Scientist: The target is the Smr domain of endonuclease MutS2 from Thermotoga maritima: IDIRGMTVEEAEPVVKKFIDDLMMNGISKGYIIHGKGTGKLASGVWEILRKDKRVVSFRFGTPSEGGTGVTVVEVK

The starting design is an 83-residue minibinder: GKIRYIEVTQLPNGNLRLEVIFDDDLAQRLFEMMRDLLDGADFEMAYYRLPNGIARAIYILAADAVKKISPKALKEYVIEELQ

Modelled complex:
């Protein structure tokens, strides 16, 4: 999923739907492309993920996954 | 909230690995602290949800970005600033 250029407010429903789609399809890992920028979108995404009980963990991507411009999320 | 476990180790390449287990209400302050400490430099981060409102985080900090702070000094800084 690519949310670059969105505000946190715009991204919230998109990220929640993305998590819902992962769960419905039995996929445990997802990639959220948010970019580096000022870091505000990344921090907003992390807050969304932290508050969603379906999320087990999240981290920045490895260099091959996109580095600090990508968050890798794991779900139940 | 409080810190339940904290360990800082120096990796073979000179970077610092911070591992912390904490009450999840500290998570935002910890993220902001690490971002501010690195002054915009890249870092590695992983967050893990644990039972009972507890979380575990791993940060890998480039030694040059944090002015080669010692593991002990970083540990003390985190403890003092989160409390």

How does it sit on the target?

Colleague: All the structures and binding changes here are computed predictions, not laboratory measurements. The binder's third strand pairs with a target strand, with Met45, Tyr47 and Arg49 making backbone hydrogen bonds to target Phe60, Phe58 and Val56, respectively. On the binder's first helix, Asp24 forms a salt bridge with target Arg50, Ala27 rests against that arginine, and Phe31 meets target Trp46. In a binder loop, Asp42 pairs with target Lys36.

Scientist: Binder Gln28, on the first helix, only grazes target Glu47. Does Gln28Ser help or hurt?

Colleague: It helps predicted binding, and this candidate becomes the parent sequence. Ser28 hydrogen-bonds to target Glu47 and Arg50. The short side chain probably holds its hydroxyl at a suitable distance from both, with less flexibility to give up than glutamine.

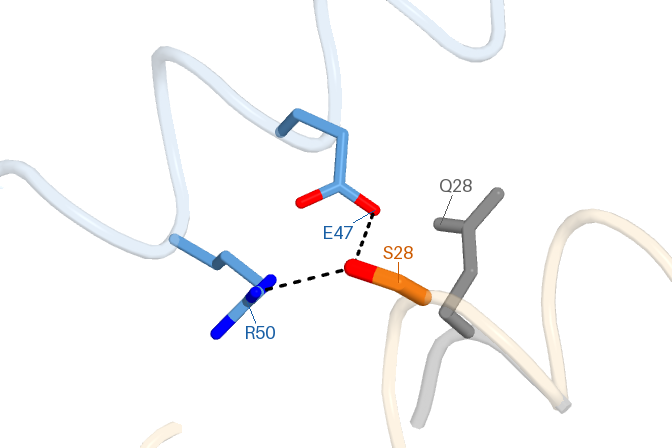
Gln28Ser beside target Glu47 and Arg50, with the old side chain gray, the new one orange and target residues blue. Dashes in these pictures mark polar contacts in a single prediction; the description keeps to bonds found in a majority of the models.

Scientist: Binder Glu44, on the third strand, brushes target Phe60. If the Glu44His variant were made, would it lose grip on the target?

Colleague: No, its predicted grip stays about the same, and the parent sequence is kept. His44 has no steady target contact, and binder Met45 loses contact with target Arg59. Neither side chain at position 44 seems to engage the target much.

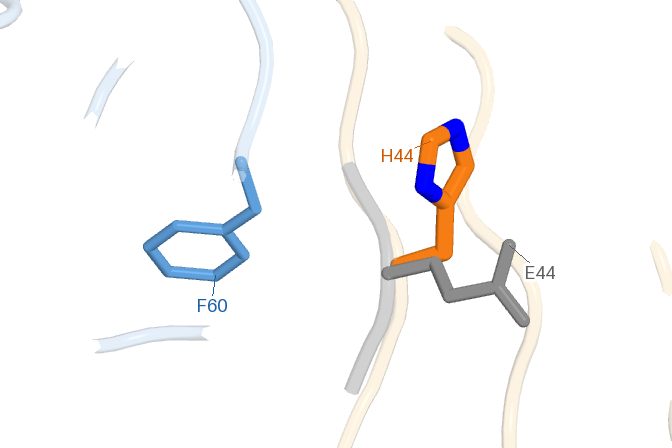
Glu44His with target Phe60.

Scientist: Binder Ala27 lies against target Arg50. Is the Ala27Lys variant a weaker or stronger partner?

Colleague: Much weaker, the prediction suggests. The candidate cannot be placed reliably, so there are no new contacts to read. A long, positive side chain probably crowds a space suited to a methyl group and repels the arginine.

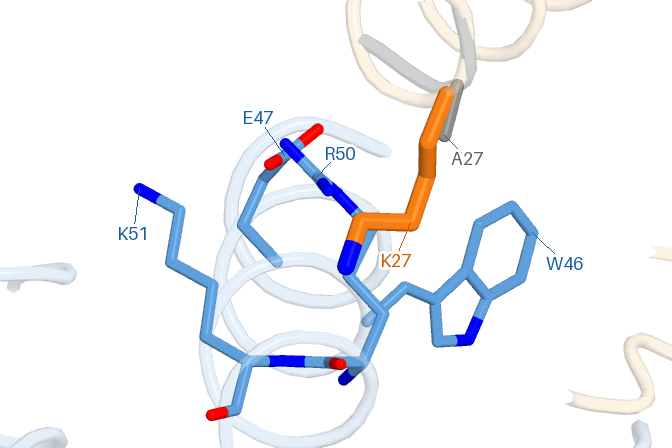
Ala27Lys laid onto the parent's pose, with target Trp46, Glu47, Arg50 and Lys51.

Scientist: In the parent sequence, Ala27 meets target Arg50, while Phe31 nestles among target Trp46, Glu47, Arg50 and Phe58. Does Ala27Ser with Phe31Lys help or hurt?

Colleague: It hurts predicted binding badly, and no dependable arrangement emerges. Making two nonpolar contact residues polar may undo the helix's packing, though the loss cannot be assigned to either substitution alone.

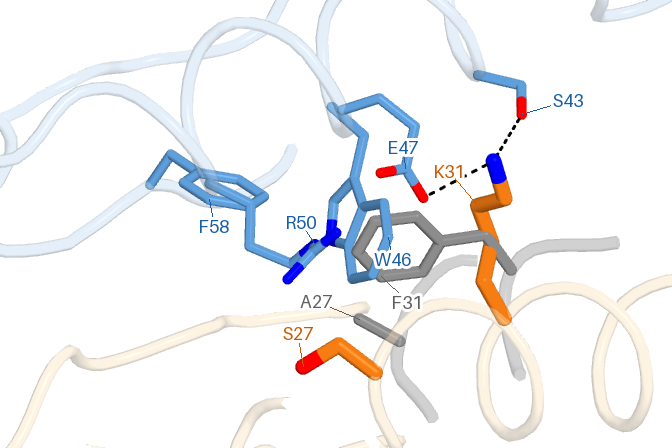
Ala27Ser and Phe31Lys with target Ser43, Trp46, Glu47, Arg50 and Phe58.

Scientist: Besides its backbone bond, binder Tyr47 lies against target Arg50 and Phe58. Would a Tyr47Met variant lose grip?

Colleague: Yes, its modelled grip loosens greatly. Met47 keeps the backbone bond and packing with target Phe58 but loses Arg50. Binder Met45 stops packing against target Arg59 and Phe60, and binder Arg49 sits near the like charge of target Lys53. A flexible chain may brace this strand less well than a flat ring.

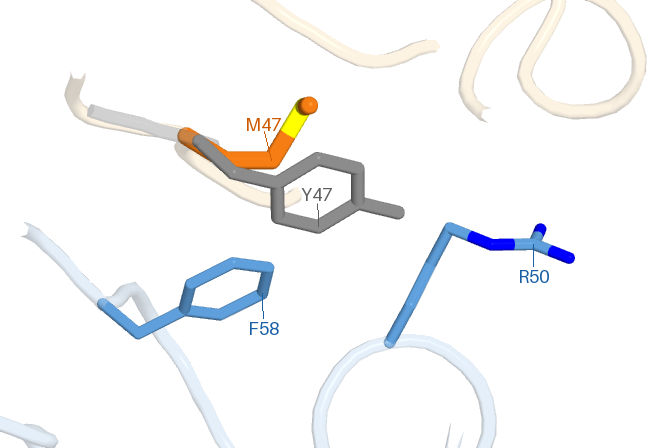
Tyr47Met with target Arg50 and Phe58.

Scientist: At that same contact with target Arg50 and Phe58, does Tyr47Lys make a weaker or stronger partner?

Colleague: A far weaker one is predicted, with no trustworthy placement. Lysine removes the ring and would bring a positive charge near target Arg50, both plausible costs.

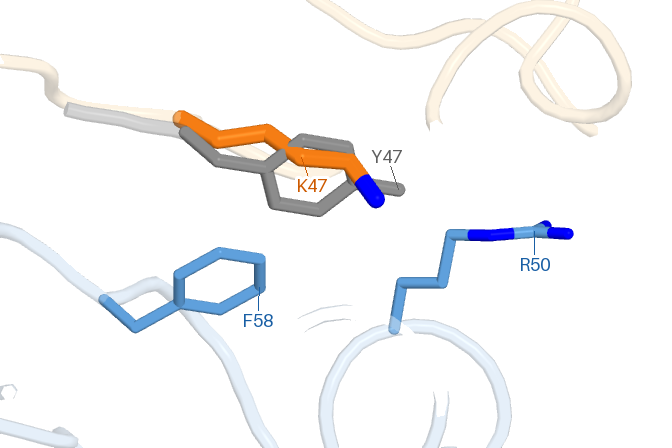
Tyr47Lys laid onto the parent's pose, with target Arg50 and Phe58.

Scientist: Binder Met45 touches target Trp46, Phe58, Arg59 and Phe60, and binder Ala27 touches target Arg50. Does combining Ala27Lys with Met45Glu help or hurt?

Colleague: It hurts severely in the prediction, leaving the binding arrangement uncertain. Burying a carboxylate among aromatic rings should be costly, but Ala27Lys is very damaging alone, so this candidate says little about Met45Glu itself.

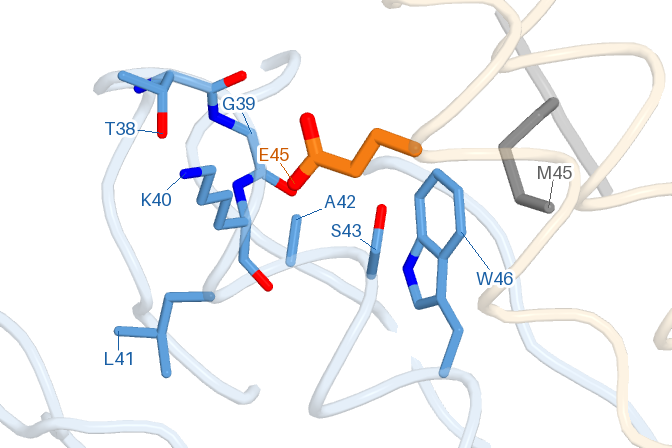
Met45Glu laid onto the parent's pose, with target residues including Thr38, Lys40, Ser43 and Trp46.

Scientist: Suppose Met45Tyr alone replaces the methionine on that largely aromatic patch. Would the binder lose grip?

Colleague: Yes, its grip is expected to loosen sharply. Tyr45 keeps the backbone bond and touches target Phe58 and Phe60, but loses Trp46 and Arg59. Binder Phe43 comes off target Phe60, and binder Arg49 presses against the positive target Lys53. Methionine can probably bend into a space that a rigid ring fits poorly.

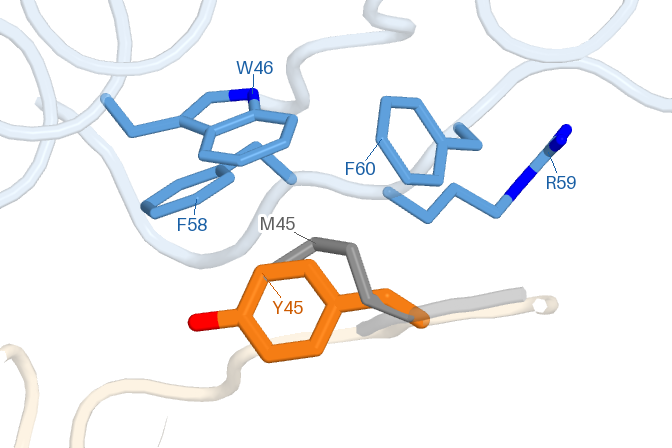
Met45Tyr with target Trp46, Phe58, Arg59 and Phe60.

Scientist: Back to binder Tyr47, against target Arg50 and Phe58. Is the Tyr47Glu variant a weaker or stronger partner?

Colleague: Much weaker, as modelled. The new glutamate keeps both contacts and the backbone bond, and forms a salt bridge with target Arg50, while binder Arg35 gains a hydrogen bond to the backbone of target Thr38. However, binder Asp24 loses its own bridge to Arg50, binder Met45 loses target Arg59, and binder Arg49 nears target Lys53. The candidate seems to trade one salt bridge for another while giving up the ring.

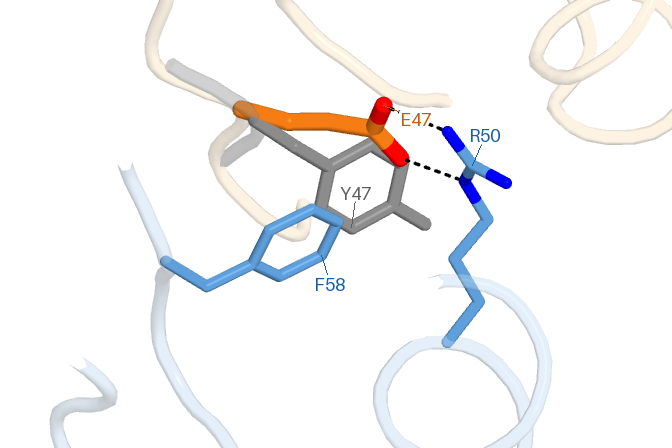
Tyr47Glu with target Arg50 and Phe58.

Scientist: Binder Phe31 contacts target Trp46, Glu47, Arg50 and Phe58. Does Phe31Met help or hurt?

Colleague: It hurts computed binding. Met31 reaches only target Trp46 and Phe58, binder Met45 loses its packing with target Phe60, and binder Arg49 meets target Lys53. Methionine is hydrophobic, but apparently covers less of this patch than the broad ring.

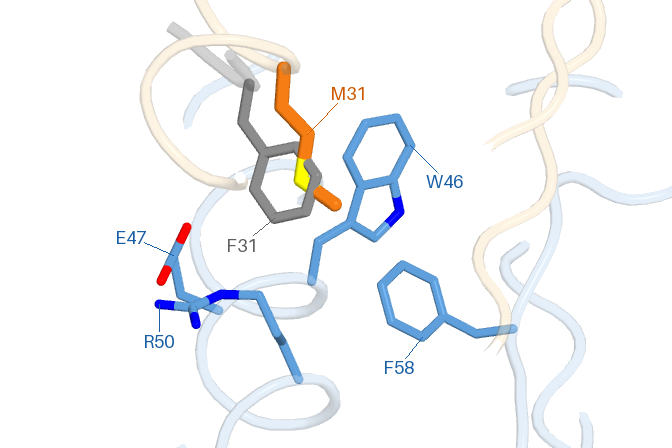
Phe31Met with target Trp46, Glu47, Arg50 and Phe58.

Scientist: One helical turn beyond that phenylalanine, binder Arg35 skims target Thr38, Gly39, Lys40 and Ser43. Would a variant with Phe31Lys and Arg35His lose grip?

Colleague: Yes, its predicted grip loosens. Lys31 lies along target Ser43, Trp46 and Glu47, with a hydrogen bond to the serine and a salt bridge to the glutamate. His35 has no steady contact, and binder Arg49 again meets target Lys53. The polar bonds may not repay the lost packing with target Arg50 and Phe58, although either substitution could contribute.

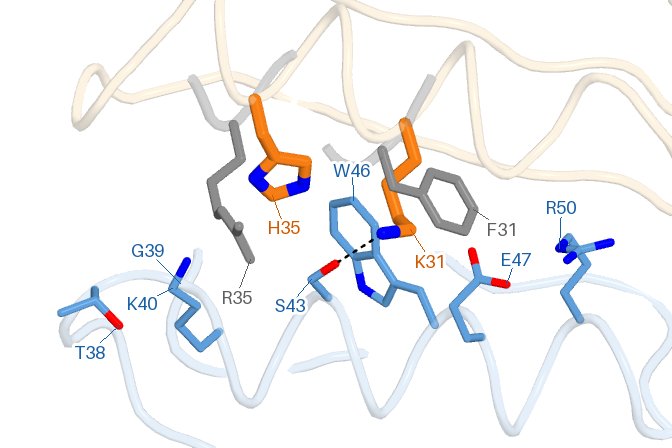
Phe31Lys and Arg35His with target Thr38, Gly39, Lys40, Ser43, Trp46, Glu47 and Arg50.

Scientist: Phe31Leu also replaces the ring lying among target Trp46, Glu47, Arg50 and Phe58. Is that a weaker or stronger partner?

Colleague: Far weaker, by the prediction. Leu31 retains only target Trp46, and binder Met45 no longer packs against target Phe60. The short, branched leucine probably lacks the reach that lets methionine retain target Phe58.

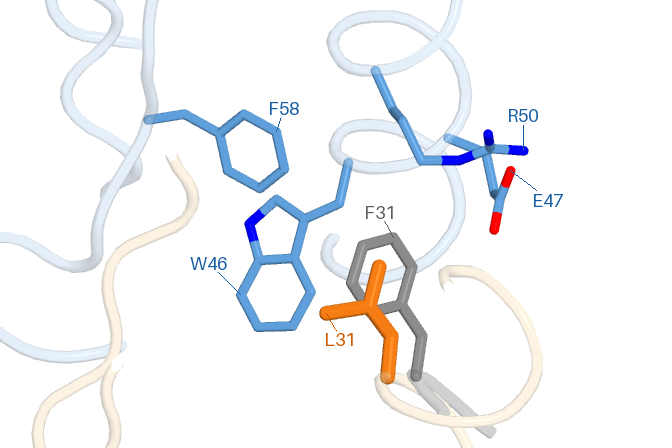
Phe31Leu with target Trp46, Glu47, Arg50 and Phe58.

Scientist: The parent sequence still carries only Gln28Ser. Its loop residue Phe43 rests on target Trp46 and Phe60, and its Glu44 grazes Phe60. Does Phe43Tyr with Glu44Asp help or hurt?

Colleague: It helps modelled binding, and both substitutions enter the parent sequence. Tyr43 touches the same two rings, and Asp44 remains marginal. The contacts do not explain the gain or show which substitution provides it.

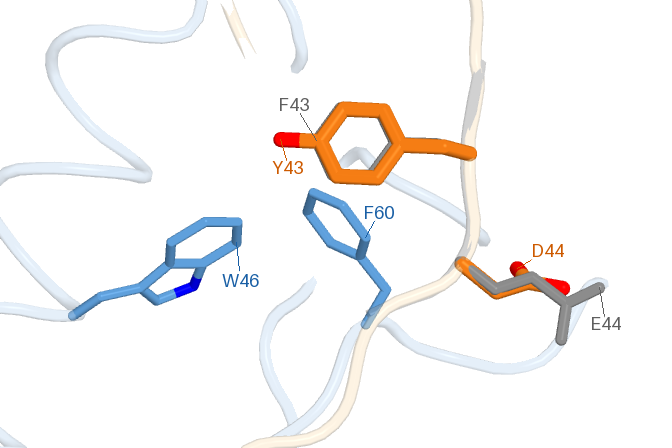
Phe43Tyr and Glu44Asp with target Trp46 and Phe60.

Scientist: Binder Asp44 scarcely reaches target Phe60. If the Asp44Asn variant were made, would it lose grip?

Colleague: No, its computed grip is about the same, so Asp44 stays. Asn44 makes the same glancing contact, suggesting that negative charge by itself matters little here.

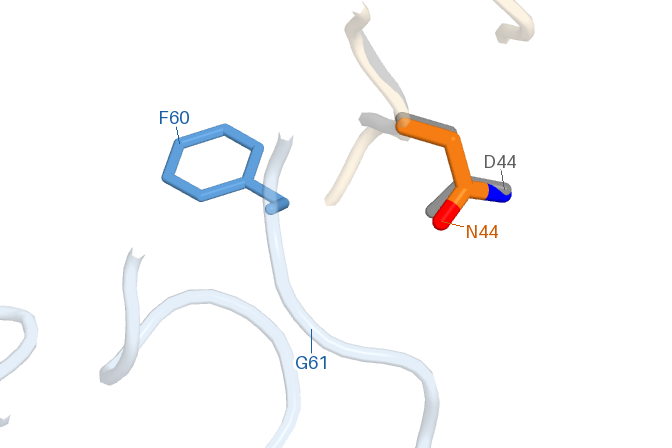
Asp44Asn with target Phe60 and Gly61.

Scientist: Take Asp44Ala, at that light contact with target Phe60, together with Tyr47Glu, against target Arg50 and Phe58. Is this candidate a weaker or stronger partner?

Colleague: It is predicted to be much weaker, and has no reliable docked arrangement. Tyr47Glu is very harmful without the alanine and could account for this, leaving the effect of Asp44Ala unknown.

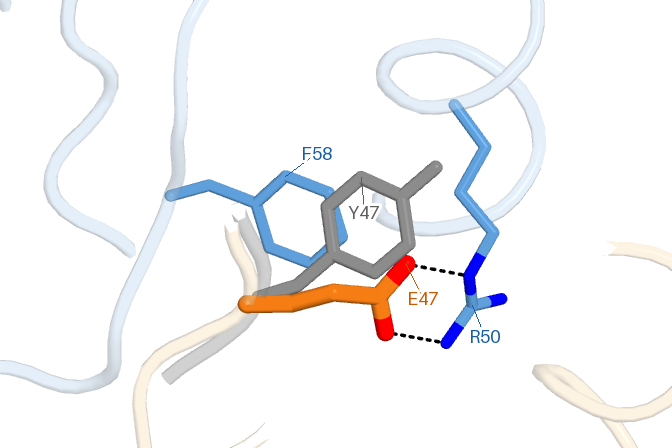
Tyr47Glu beside target Arg50 and Phe58.

Scientist: The parent's Tyr47 still lies against target Arg50 and Phe58. Does Tyr47His help or hurt?

Colleague: It helps, according to the prediction, and His47 joins the parent sequence. It keeps the backbone bond and packing with target Phe58, though not the Arg50 contact. Binder Phe31 picks up target Glu47, while packing is lost between binder Asp24 and target Arg50 and between binder Tyr43 and target Trp46. Methionine at position 47 has the same direct contacts as histidine and fares badly, so contacts alone don't explain this. A compact, flat ring may suit the space beside target Phe58.

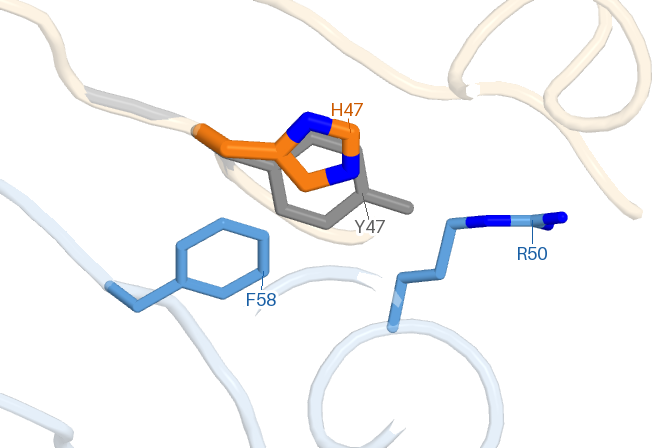
Tyr47His with target Arg50 and Phe58.

Scientist: Binder Asp44 still only brushes target Phe60. Would Asp44Glu, which restores the starting residue, loosen the grip?

Colleague: No, the predicted grip tightens, and Glu44 is carried forward. It too only brushes Phe60, so the contacts offer no explanation. This hints that Tyr43 supplies the gain in the earlier pair, but the background now includes His47, and no candidate isolates Phe43Tyr.

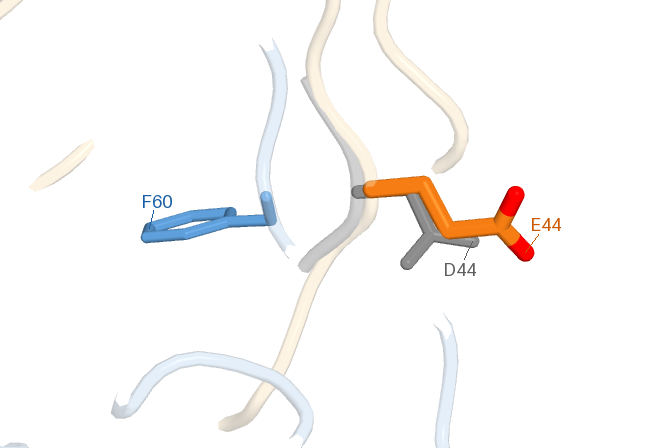
Asp44Glu with target Phe60.

Scientist: In this parent sequence, Met45 contacts target Trp46, Phe58, Arg59 and Phe60. Is the Met45Tyr variant a weaker or stronger partner here?

Colleague: Far weaker, it appears from the prediction, and this time it cannot be placed with confidence. A large loss in both backgrounds supports the idea that this site needs a slimmer, more flexible side chain.

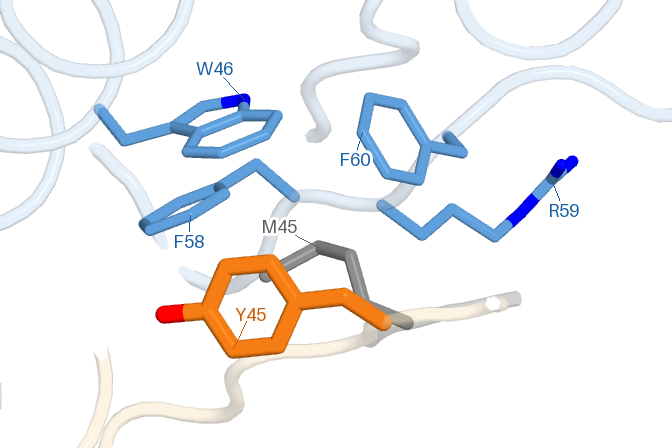
Met45Tyr beside target Trp46, Phe58, Arg59 and Phe60.

Scientist: Which candidate ranks best overall?

Colleague: The one carrying Gln28Ser, Phe43Tyr and Tyr47His: GKIRYIEVTQLPNGNLRLEVIFDDDLASRLFEMMRDLLDGADYEMAHYRLPNGIARAIYILAADAVKKISPKALKEYVIEELQ

Its predicted binding is far better than the starting design's, and its interface is modelled with confidence.

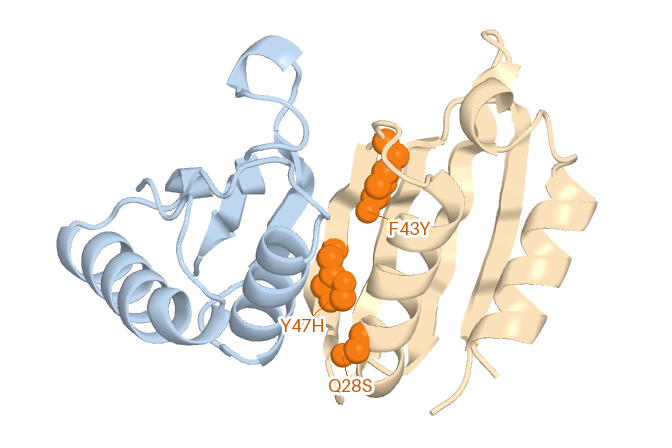
The whole final complex, with the target pale blue, the binder pale orange and side chains that differ from the start as orange spheres.

Scientist: So what does this target want from a binder?

Colleague: The predictions favor a strand paired with target Val56, Phe58 and Phe60, and close packing around target Trp46 and Phe58. On the binder, that means a broad phenylalanine at 31, a flexible, hydrophobic methionine at 45, and a flat ring at 47, where histidine ranks above tyrosine. An aromatic residue at 43 covers target Phe60. Position 44 makes little contact, though glutamate ranks above aspartate in the final background.

Around target Arg50, they favor a small alanine at binder position 27 and a short, hydrogen-bonding serine at 28. The best design also keeps salt bridges from Asp24 to target Arg50 and from Asp42 to target Lys36, along with hydrogen bonds from Arg49 to the target backbone, although no candidate varies those three residues.

The predictions argue against lysine at binder positions 27 or 47, tyrosine at 45, and giving up the rings at 31 or 47, even when the replacement gains a salt bridge.